The target was a DUF2760 domain-containing protein, possibly a single domain of a longer chain. Its site was a largely helical surface, with nonpolar side chains bordered by charged ones.

Target sequence: MGRLGTALTLFFKILFNRETAEKAQAVLLLPAAGEAPAPTTKPEPPKPAEPPKPAVPRGVDALVLLAALQREARFLDLFQEDLSSFADAQIGAAVRDVHRDTKATLERIFGIERLRDEEEGTSIAVPAGFNPLELRLVGSVGATPPETARLVHAGWRATKCELPKWNGQPEAAKILAPAEAEV

Starting design, a 67-residue minibinder: SEEQRYRDKRAEATRLMEENAARGDFEGAYKLAMLFYRLSLNPRLRRYLAGPGEHYRRLWIAQLAAQ

Backbone model:
Amino acid sequence: MGRLGTALTLFFKILFNRETAEKAQAVLLLPAAGEAPAPTTKPEPPKPAEPPKPAVPRGVDALVLLAALQREARFLDLFQEDLSSFADAQIGAAVRDVHRDTKATLERIFGIERLRDEEEGTSIAVPAGFNPLELRLVGSVGATPPETARLVHAGWRATKCELPKWNGQPEAAKILAPAEAEV
Amino acid sequence: SEEQRYRDKRAEATRLMEENAARGDFEGAYKLAMLFYRLSLNPRLRRYLAGPGEHYRRLWIAQLAAQ
């Protein structure tokens, strides 16, 4: 399992977990017919109800991210390509730019940095009541957590989340890149 | 520089395609041209690769027809 696959798995998990907390702001408001009836005639005629605006599709942030990665780095072209018939040197040569551009896109959008600053391989403290989302102990863990452990992976954190704006076209929301035809 | 990166990538892709072609592997050369094409954002490199790609595709088809 490659580093690119692992990084993308963590990235999508962070997006999905935080996205649910923010969906309440995209509520469609039903027209309220709260007029008090006039005794003998209706007050001014009710305005025709506007059609409801289309809701933001669930998960649109993930689709926007995939589209940005494809537009800026050919991400989908790489991960949809069958690499089994190419030599390692050929894969390395063809993929190097995708790796550089993907890194640049992720840095620009998320400000990716190491979660821990300690050097990997060194001993770190395991505080009582540590947050298992921030530190995961691996290996032969005894009945009680140890007081120290060797840091084997520094982890990653996003320092921001600056996704490109969704274009607002629900009928095209799942189109990640246009087809290209030559004339 | 961007110009030097373009020239280096073009030379690398050309050399790797020619290695396949030198052993008669025109299918491999064609598929490699298309791999570089699909993974590149640089329109100069994409334009360059169209020529070798078509050339190796035709050689591959001729090779199949001769079997």

All structures and binding effects described here were computed, not measured.

The binder's second helix lay across target Leu78, Phe86, Ala93, Ala94, Val95 and Val98. Its first helix ran past target Gln90 and Arg96, and the loop after the second helix met target Glu72 and Arg74. Every swap below was made in the binder, on the best design so far.

## Candidate 1: Leu32Phe

Leu32, in the second helix, packed against target Phe86 and Gln90. Predicted binding was essentially unchanged with phenylalanine, and the starting design stayed. The ring met the same partners, while nearby contacts were traded: binder Lys9 gained a salt bridge to target Asp97 but lost its hydrogen bond to the Ala93 backbone. Gains and losses may have cancelled.

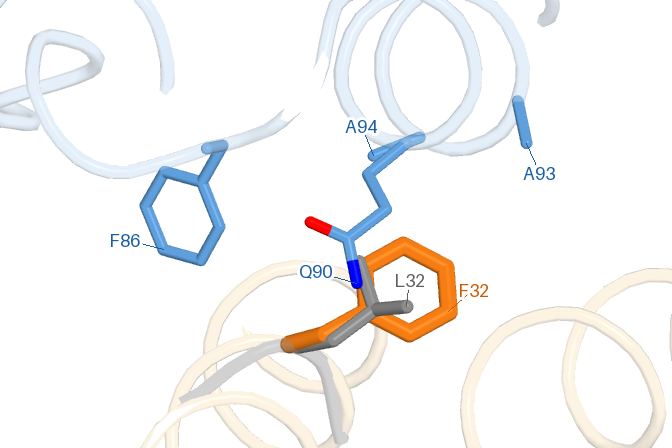
Leu32Phe near target Phe86 and Gln90, with the old binder overlaid on the new pose (old side chain gray, new orange, target residues blue). Only one of the repeated predictions is pictured each time, with dashes for its possible hydrogen bonds; the discussion ignores those that don't recur across predictions.

## Candidate 2: Phe36Lys

Phe36, one turn further along, covered target Ala93 and Ala94. Lysine was predicted to weaken binding greatly, and no reliable pose emerged. Alanines offer a nonpolar surface with nothing to compensate a buried charge, which probably made lysine a poor substitute for the ring.

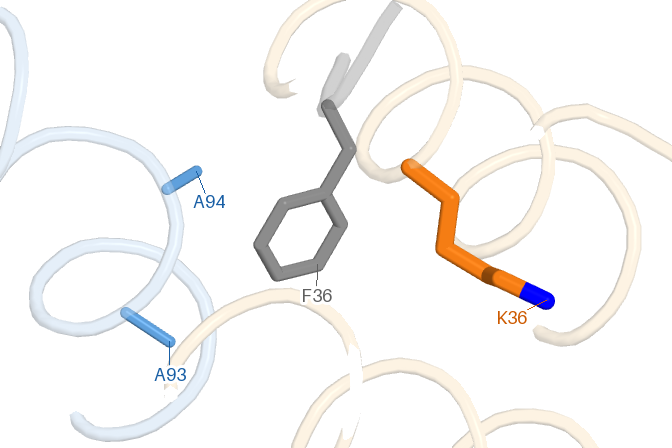
Phe36Lys overlaid on the earlier design's pose, beside target Ala93 and Ala94.

## Candidate 3: Asn20Asp + Leu41Arg

Asn20, in the first helix, hydrogen-bonded to target Gln90, and Leu41, in the loop, rested on target Glu72 and Arg74. The pair was predicted to strengthen binding and was carried forward. Asp20 kept the hydrogen bond. Arg41 kept leucine's packing while adding a hydrogen bond to the target's Glu72 backbone and a salt bridge to Asp101. A polar side chain plausibly suited this charged edge better, though the swaps were not separated here.

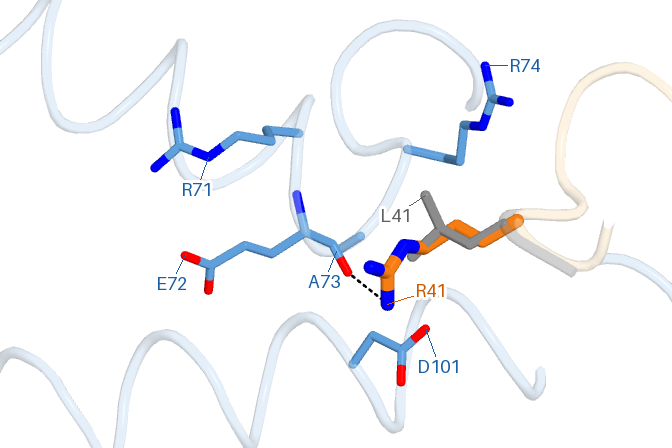
Leu41Arg among target Glu72, Arg74 and Asp101.

## Candidate 4: Leu16Val + Phe36Tyr + Arg38Glu

Leu16 grazed target Ala89, Gln90 and Ala93, Phe36 covered Ala93 and Ala94, and Arg38 formed a salt bridge with target Glu81. By the model, this candidate was far less likely to bind, and it could not be placed with confidence. Glutamate at 38 would face a like charge, and tyrosine would bring a hydroxyl to a nonpolar patch, but no swap could be singled out.

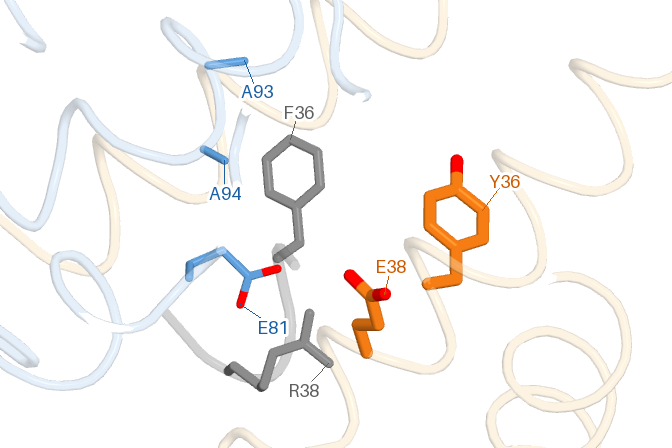
Phe36Tyr and Arg38Glu overlaid on the earlier design's pose, near target Glu81, Ala93 and Ala94.

## Candidate 5: Glu12Trp + Leu32Phe + Leu39Val

Glu12 touched target Ala93 and paired with Arg96, while Leu32 met Phe86 and Gln90. Leu39 nestled among target Asp77, Leu78, Ala94, Val95 and Val98. Predicted binding was reduced. Trp12 packed on target Gly92, Ala93 and Arg96 but gave up the salt bridge, and the shorter Val39 no longer reached Val95. Since Leu32Phe alone had been neutral, these losses were the likelier causes.

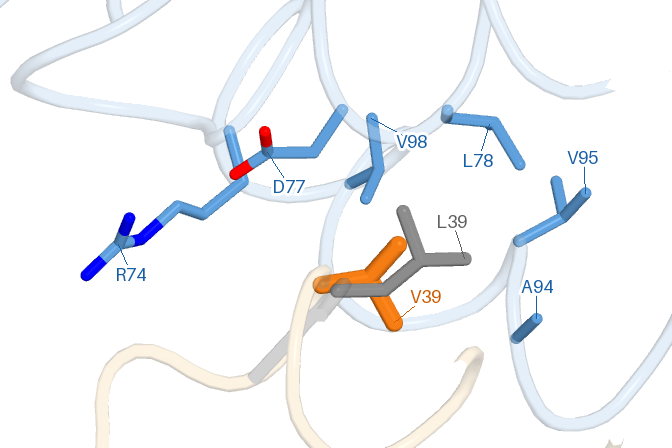
Leu39Val among target Leu78, Ala94, Val95 and Val98.

## Candidate 6: Arg41Asn

Arg41 packed on target Glu72 and Arg74, bonded to the Glu72 backbone and paired with Asp101. Asparagine was predicted to boost binding, making this the best design so far. Asn41 lost the salt bridge and the Glu72 packing, but hydrogen-bonded to the backbone of both Arg71 and Glu72. This suggested that backbone bonding by a compact amide could more than replace the charge pair.

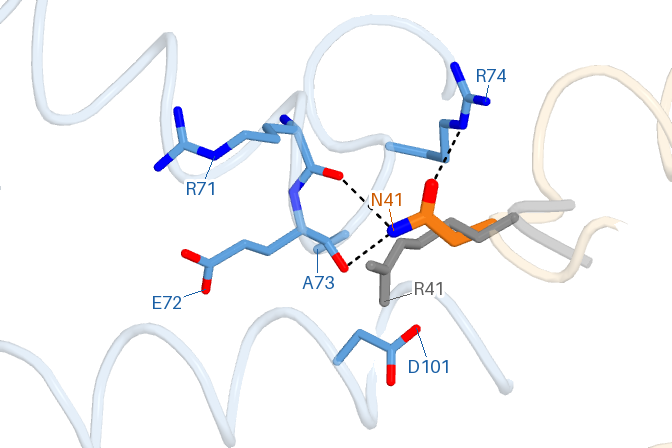
Arg41Asn beside target Arg71, Glu72, Arg74 and Asp101.

## Candidate 7: Arg5Tyr + Arg38Lys

Arg5, early in the first helix, lay against the like-charged target Arg100, and Arg38 paired with Glu81. Together the swaps were predicted to destabilize the complex. Yet Tyr5 removed the like-charge pairing and hydrogen-bonded to target Asp97, while Lys38 kept the salt bridge and gained a backbone hydrogen bond to Arg74. The contacts did not explain the decline.

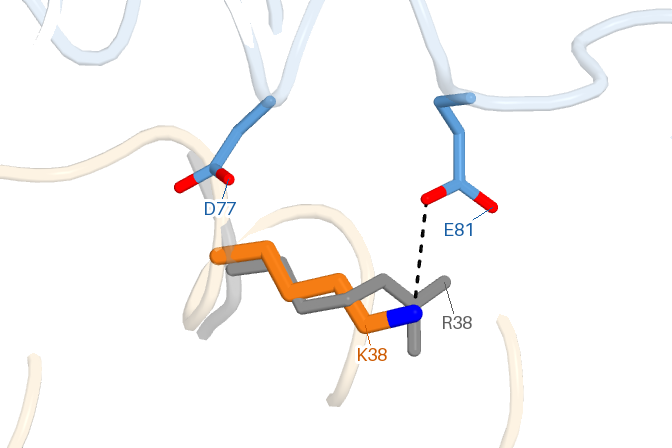
Arg38Lys near target Asp77 and Glu81.

## Candidate 8: Leu32Phe + Asn41Arg + Pro52Lys

Leu32 packed on target Phe86 and Gln90, Asn41 bonded to the Arg71 and Glu72 backbone, and Pro52, in the third helix, had no lasting target contact. Predicted binding improved, and all three swaps were carried forward.

The pose shifted. Phe32 kept leucine's partners, Arg41 regained target Asp101, binder Lys9 paired with Asp97, and binder Leu16 packed on Ala89. Lys52 made no steady contact, but replacing a proline may have steadied its helix. Phe32 alone had been neutral and Arg41 had trailed asparagine, so the gain may have come from Lys52 or from the combination.

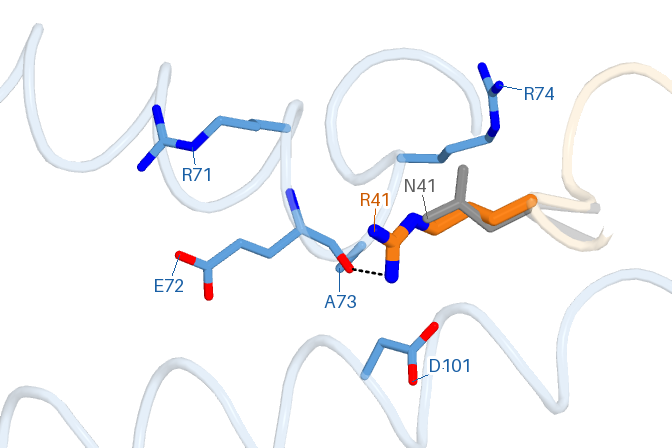
Asn41Arg near target Glu72, Arg74 and Asp101, with the old binder overlaid on the new pose.

## Candidate 9: Phe32Ile + Arg38Lys

Phe32 lay against target Phe86 and Gln90, and Arg38 paired with Glu81. These swaps were predicted to diminish binding sharply. Both new residues kept those partners, but binder Lys9 lost its salt bridge to Asp97 and Leu16 slipped off Ala89. Branched isoleucine may have seated the helices differently, although lysine at 38 could also have contributed.

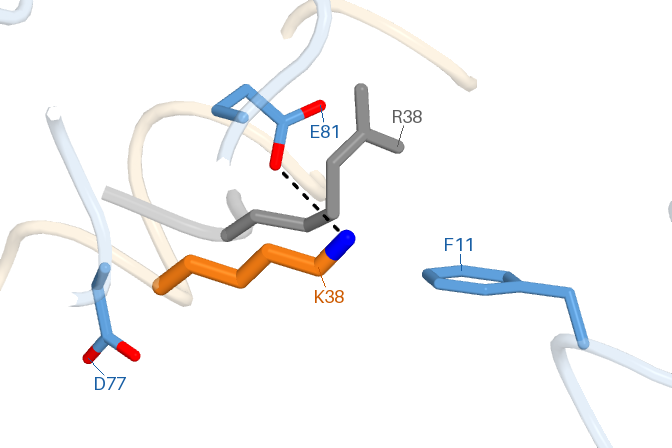
Arg38Lys with target Phe11, Asp77 and Glu81.

## Candidate 10: Leu39Phe + Ala50Val

Leu39 filled the hollow around target Leu78, Val95 and Val98, whereas Ala50, in the third helix, had no steady target contact. The model made this candidate much less likely to bind. Phe39 kept leucine's partners and reached Glu81 too, but neighbouring binder Ser40 lost its backbone hydrogen bond to target Arg74. The ring may have been too bulky, or Val50, still clear of the target, may have disturbed the binder's fold.

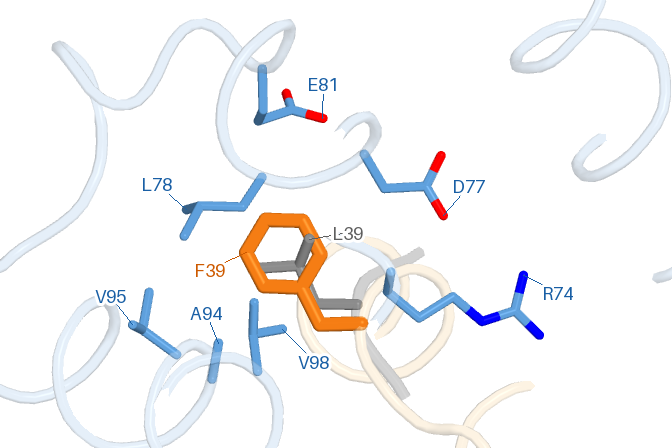
Leu39Phe among target Arg74, Leu78, Glu81, Val95 and Val98.

## Candidate 11: Arg41Leu

Arg41 again bonded to the target's Glu72 backbone and paired with Asp101. Returning to leucine was predicted to weaken binding. The pose moved, and Leu41 retained only the packing on Glu72 and Arg74. This lone swap supported a need for polar bonding here, which arginine and asparagine had both supplied.

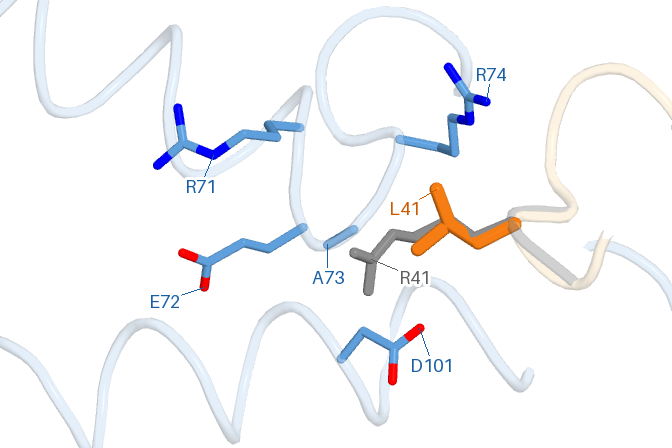
Arg41Leu near target Glu72, Arg74 and Asp101, with the old binder overlaid on the new pose.

## Candidate 12: Phe32Thr + Arg41Leu

Phe32 packed on target Phe86 and Gln90, while Arg41 engaged Glu72, Arg74 and Asp101. Predicted binding fell steeply. In a shifted pose, Leu41 again lacked polar bonds, Thr32 only brushed its partners, and binder Leu35 lost target Leu83. The drop exceeded that of Arg41Leu alone, suggesting that threonine was too small and polar to cover Phe86.

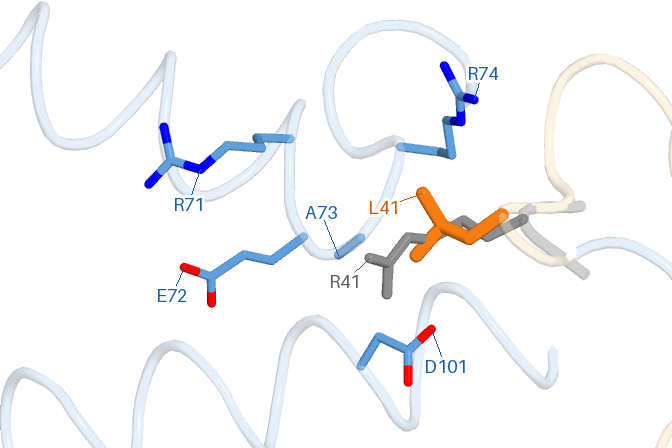
Arg41Leu beside target Glu72, Arg74 and Asp101.

## Candidate 13: Leu16Asn + Arg38Met

Leu16 rested on target Ala89 and Gln90, and Arg38 paired with Glu81. The swaps were predicted to destabilize the complex severely. Asn16 touched only Gln90, Met38 lay against Asp77 and Glu81 with no charge to offer, and binder Ser40 lost its bond to Arg74. Giving up nonpolar packing at one position and a salt bridge at the other could each have mattered.

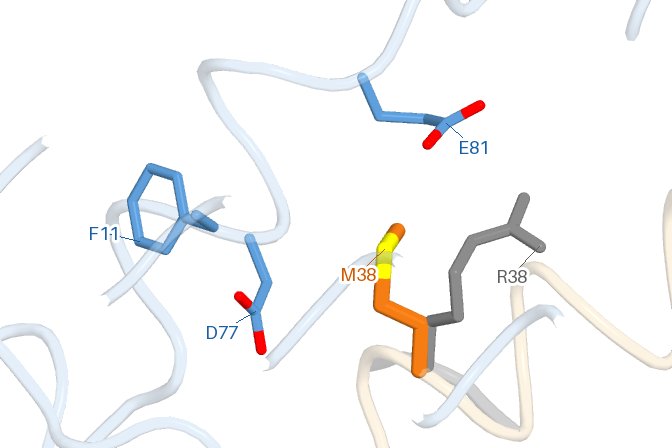
Arg38Met with target Phe11, Asp77 and Glu81.

## Candidate 14: Phe32Met + Ala50Phe

Phe32 met target Phe86 and Gln90, and Ala50 had no regular partner on the target. A large loss of binding was predicted. Met32 kept Gln90 but left Phe86, while binder Leu16 and Leu35 lost Ala89 and Leu83, respectively. Phe50 reached target Glu182. Looser packing around Phe86 was a plausible cause, as was the added bulk in the third helix.

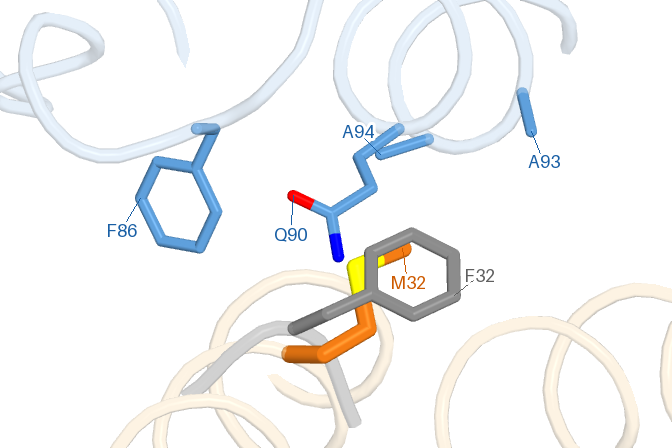
Phe32Met near target Phe86 and Gln90.

## Candidate 15: Tyr30Ala + Arg38Lys + Arg57Met

Tyr30, in the second helix, and Arg57, in the third, made no consistent target contact, while Arg38 paired with Glu81. This candidate was less likely to bind, by the model. Lys38 kept the salt bridge, and in an altered pose Met57 packed on target Ala7, Leu10 and Phe11, with Ala30 skimming Ile14. These additions outside the main site brought no net benefit, and the contacts left the cause unclear.

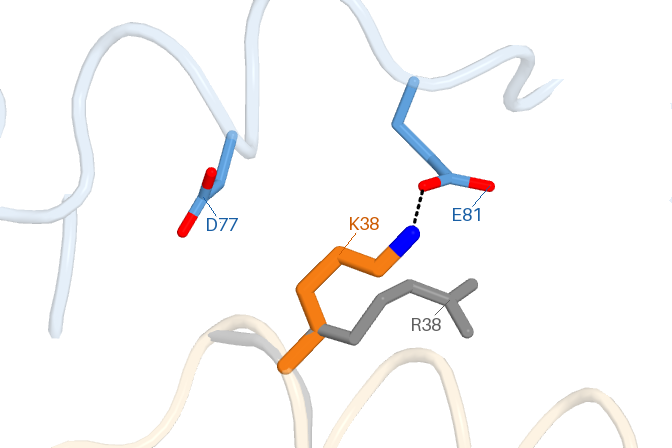
Arg38Lys near target Asp77 and Glu81, with the old binder overlaid on the new pose.

## Candidate 16: Asp20Glu + Lys31Glu + Phe32Tyr

Asp20 hydrogen-bonded to target Gln90, Lys31 lay on Phe86, and Phe32 touched both. The trio was predicted to diminish binding markedly. All kept their partners, and Tyr32 added a hydrogen bond to the Gln90 backbone, but the pose shifted and binder Leu39 lost Val95. Poorer central packing or extra negative charge beside the Phe86 ring may have been responsible.

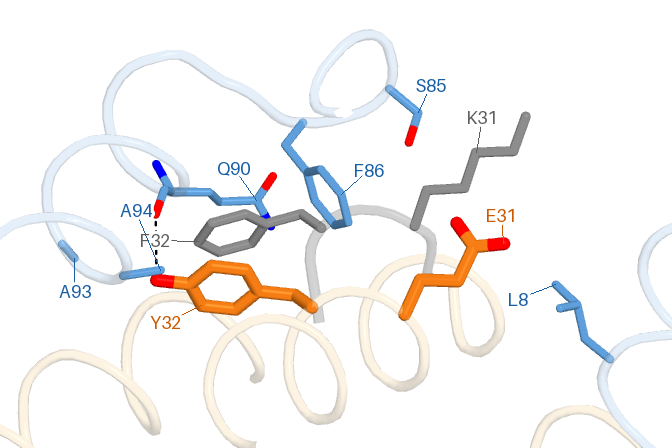
Phe32Tyr and Lys31Glu near target Phe86 and Gln90.

## What the predictions favored

The best design overall was candidate 8, carrying Asn20Asp + Leu32Phe + Leu41Arg + Pro52Lys. It had a confidently modelled interface and was predicted to bind far better than the start.

Final sequence: SEEQRYRDKRAEATRLMEEDAARGDFEGAYKFAMLFYRLSRNPRLRRYLAGKGEHYRRLWIAQLAAQ

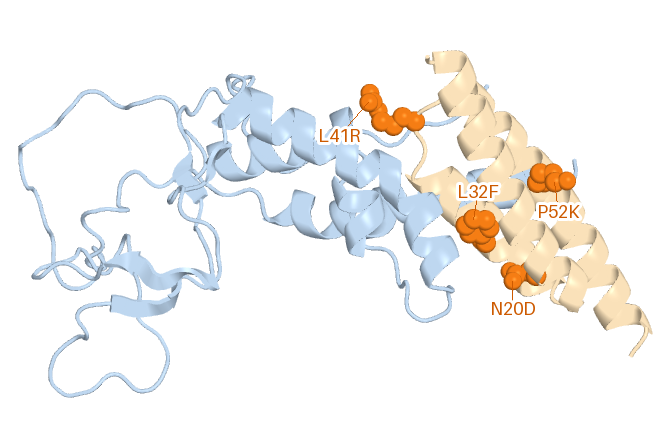
The final complex, with the target pale blue, the binder pale orange and side chains that differ from the start as orange spheres.

The predictions favored a nonpolar core on the binder's second helix: Phe36 over target Ala93 and Ala94, Leu39 against Leu78, Val95 and Val98, and phenylalanine or leucine at 32 against Phe86. Binder Leu16 and Leu35 flanked this core, although Leu35 was never varied.

Around the core, they favored polar partners. Binder position 41 did best with arginine or asparagine, both able to hydrogen-bond to the target's Glu72 backbone. The best design also paired binder Arg38 with Glu81, Glu12 with Arg96, Lys9 with Asp97 and Asp20 with Gln90.

The clearest things to avoid were lysine at 36, leucine at 41 and a small polar residue at 32. Resizing Leu39 and replacing Arg38, even with lysine, always accompanied weaker predicted binding, but only alongside other swaps, so those cautions were less certain.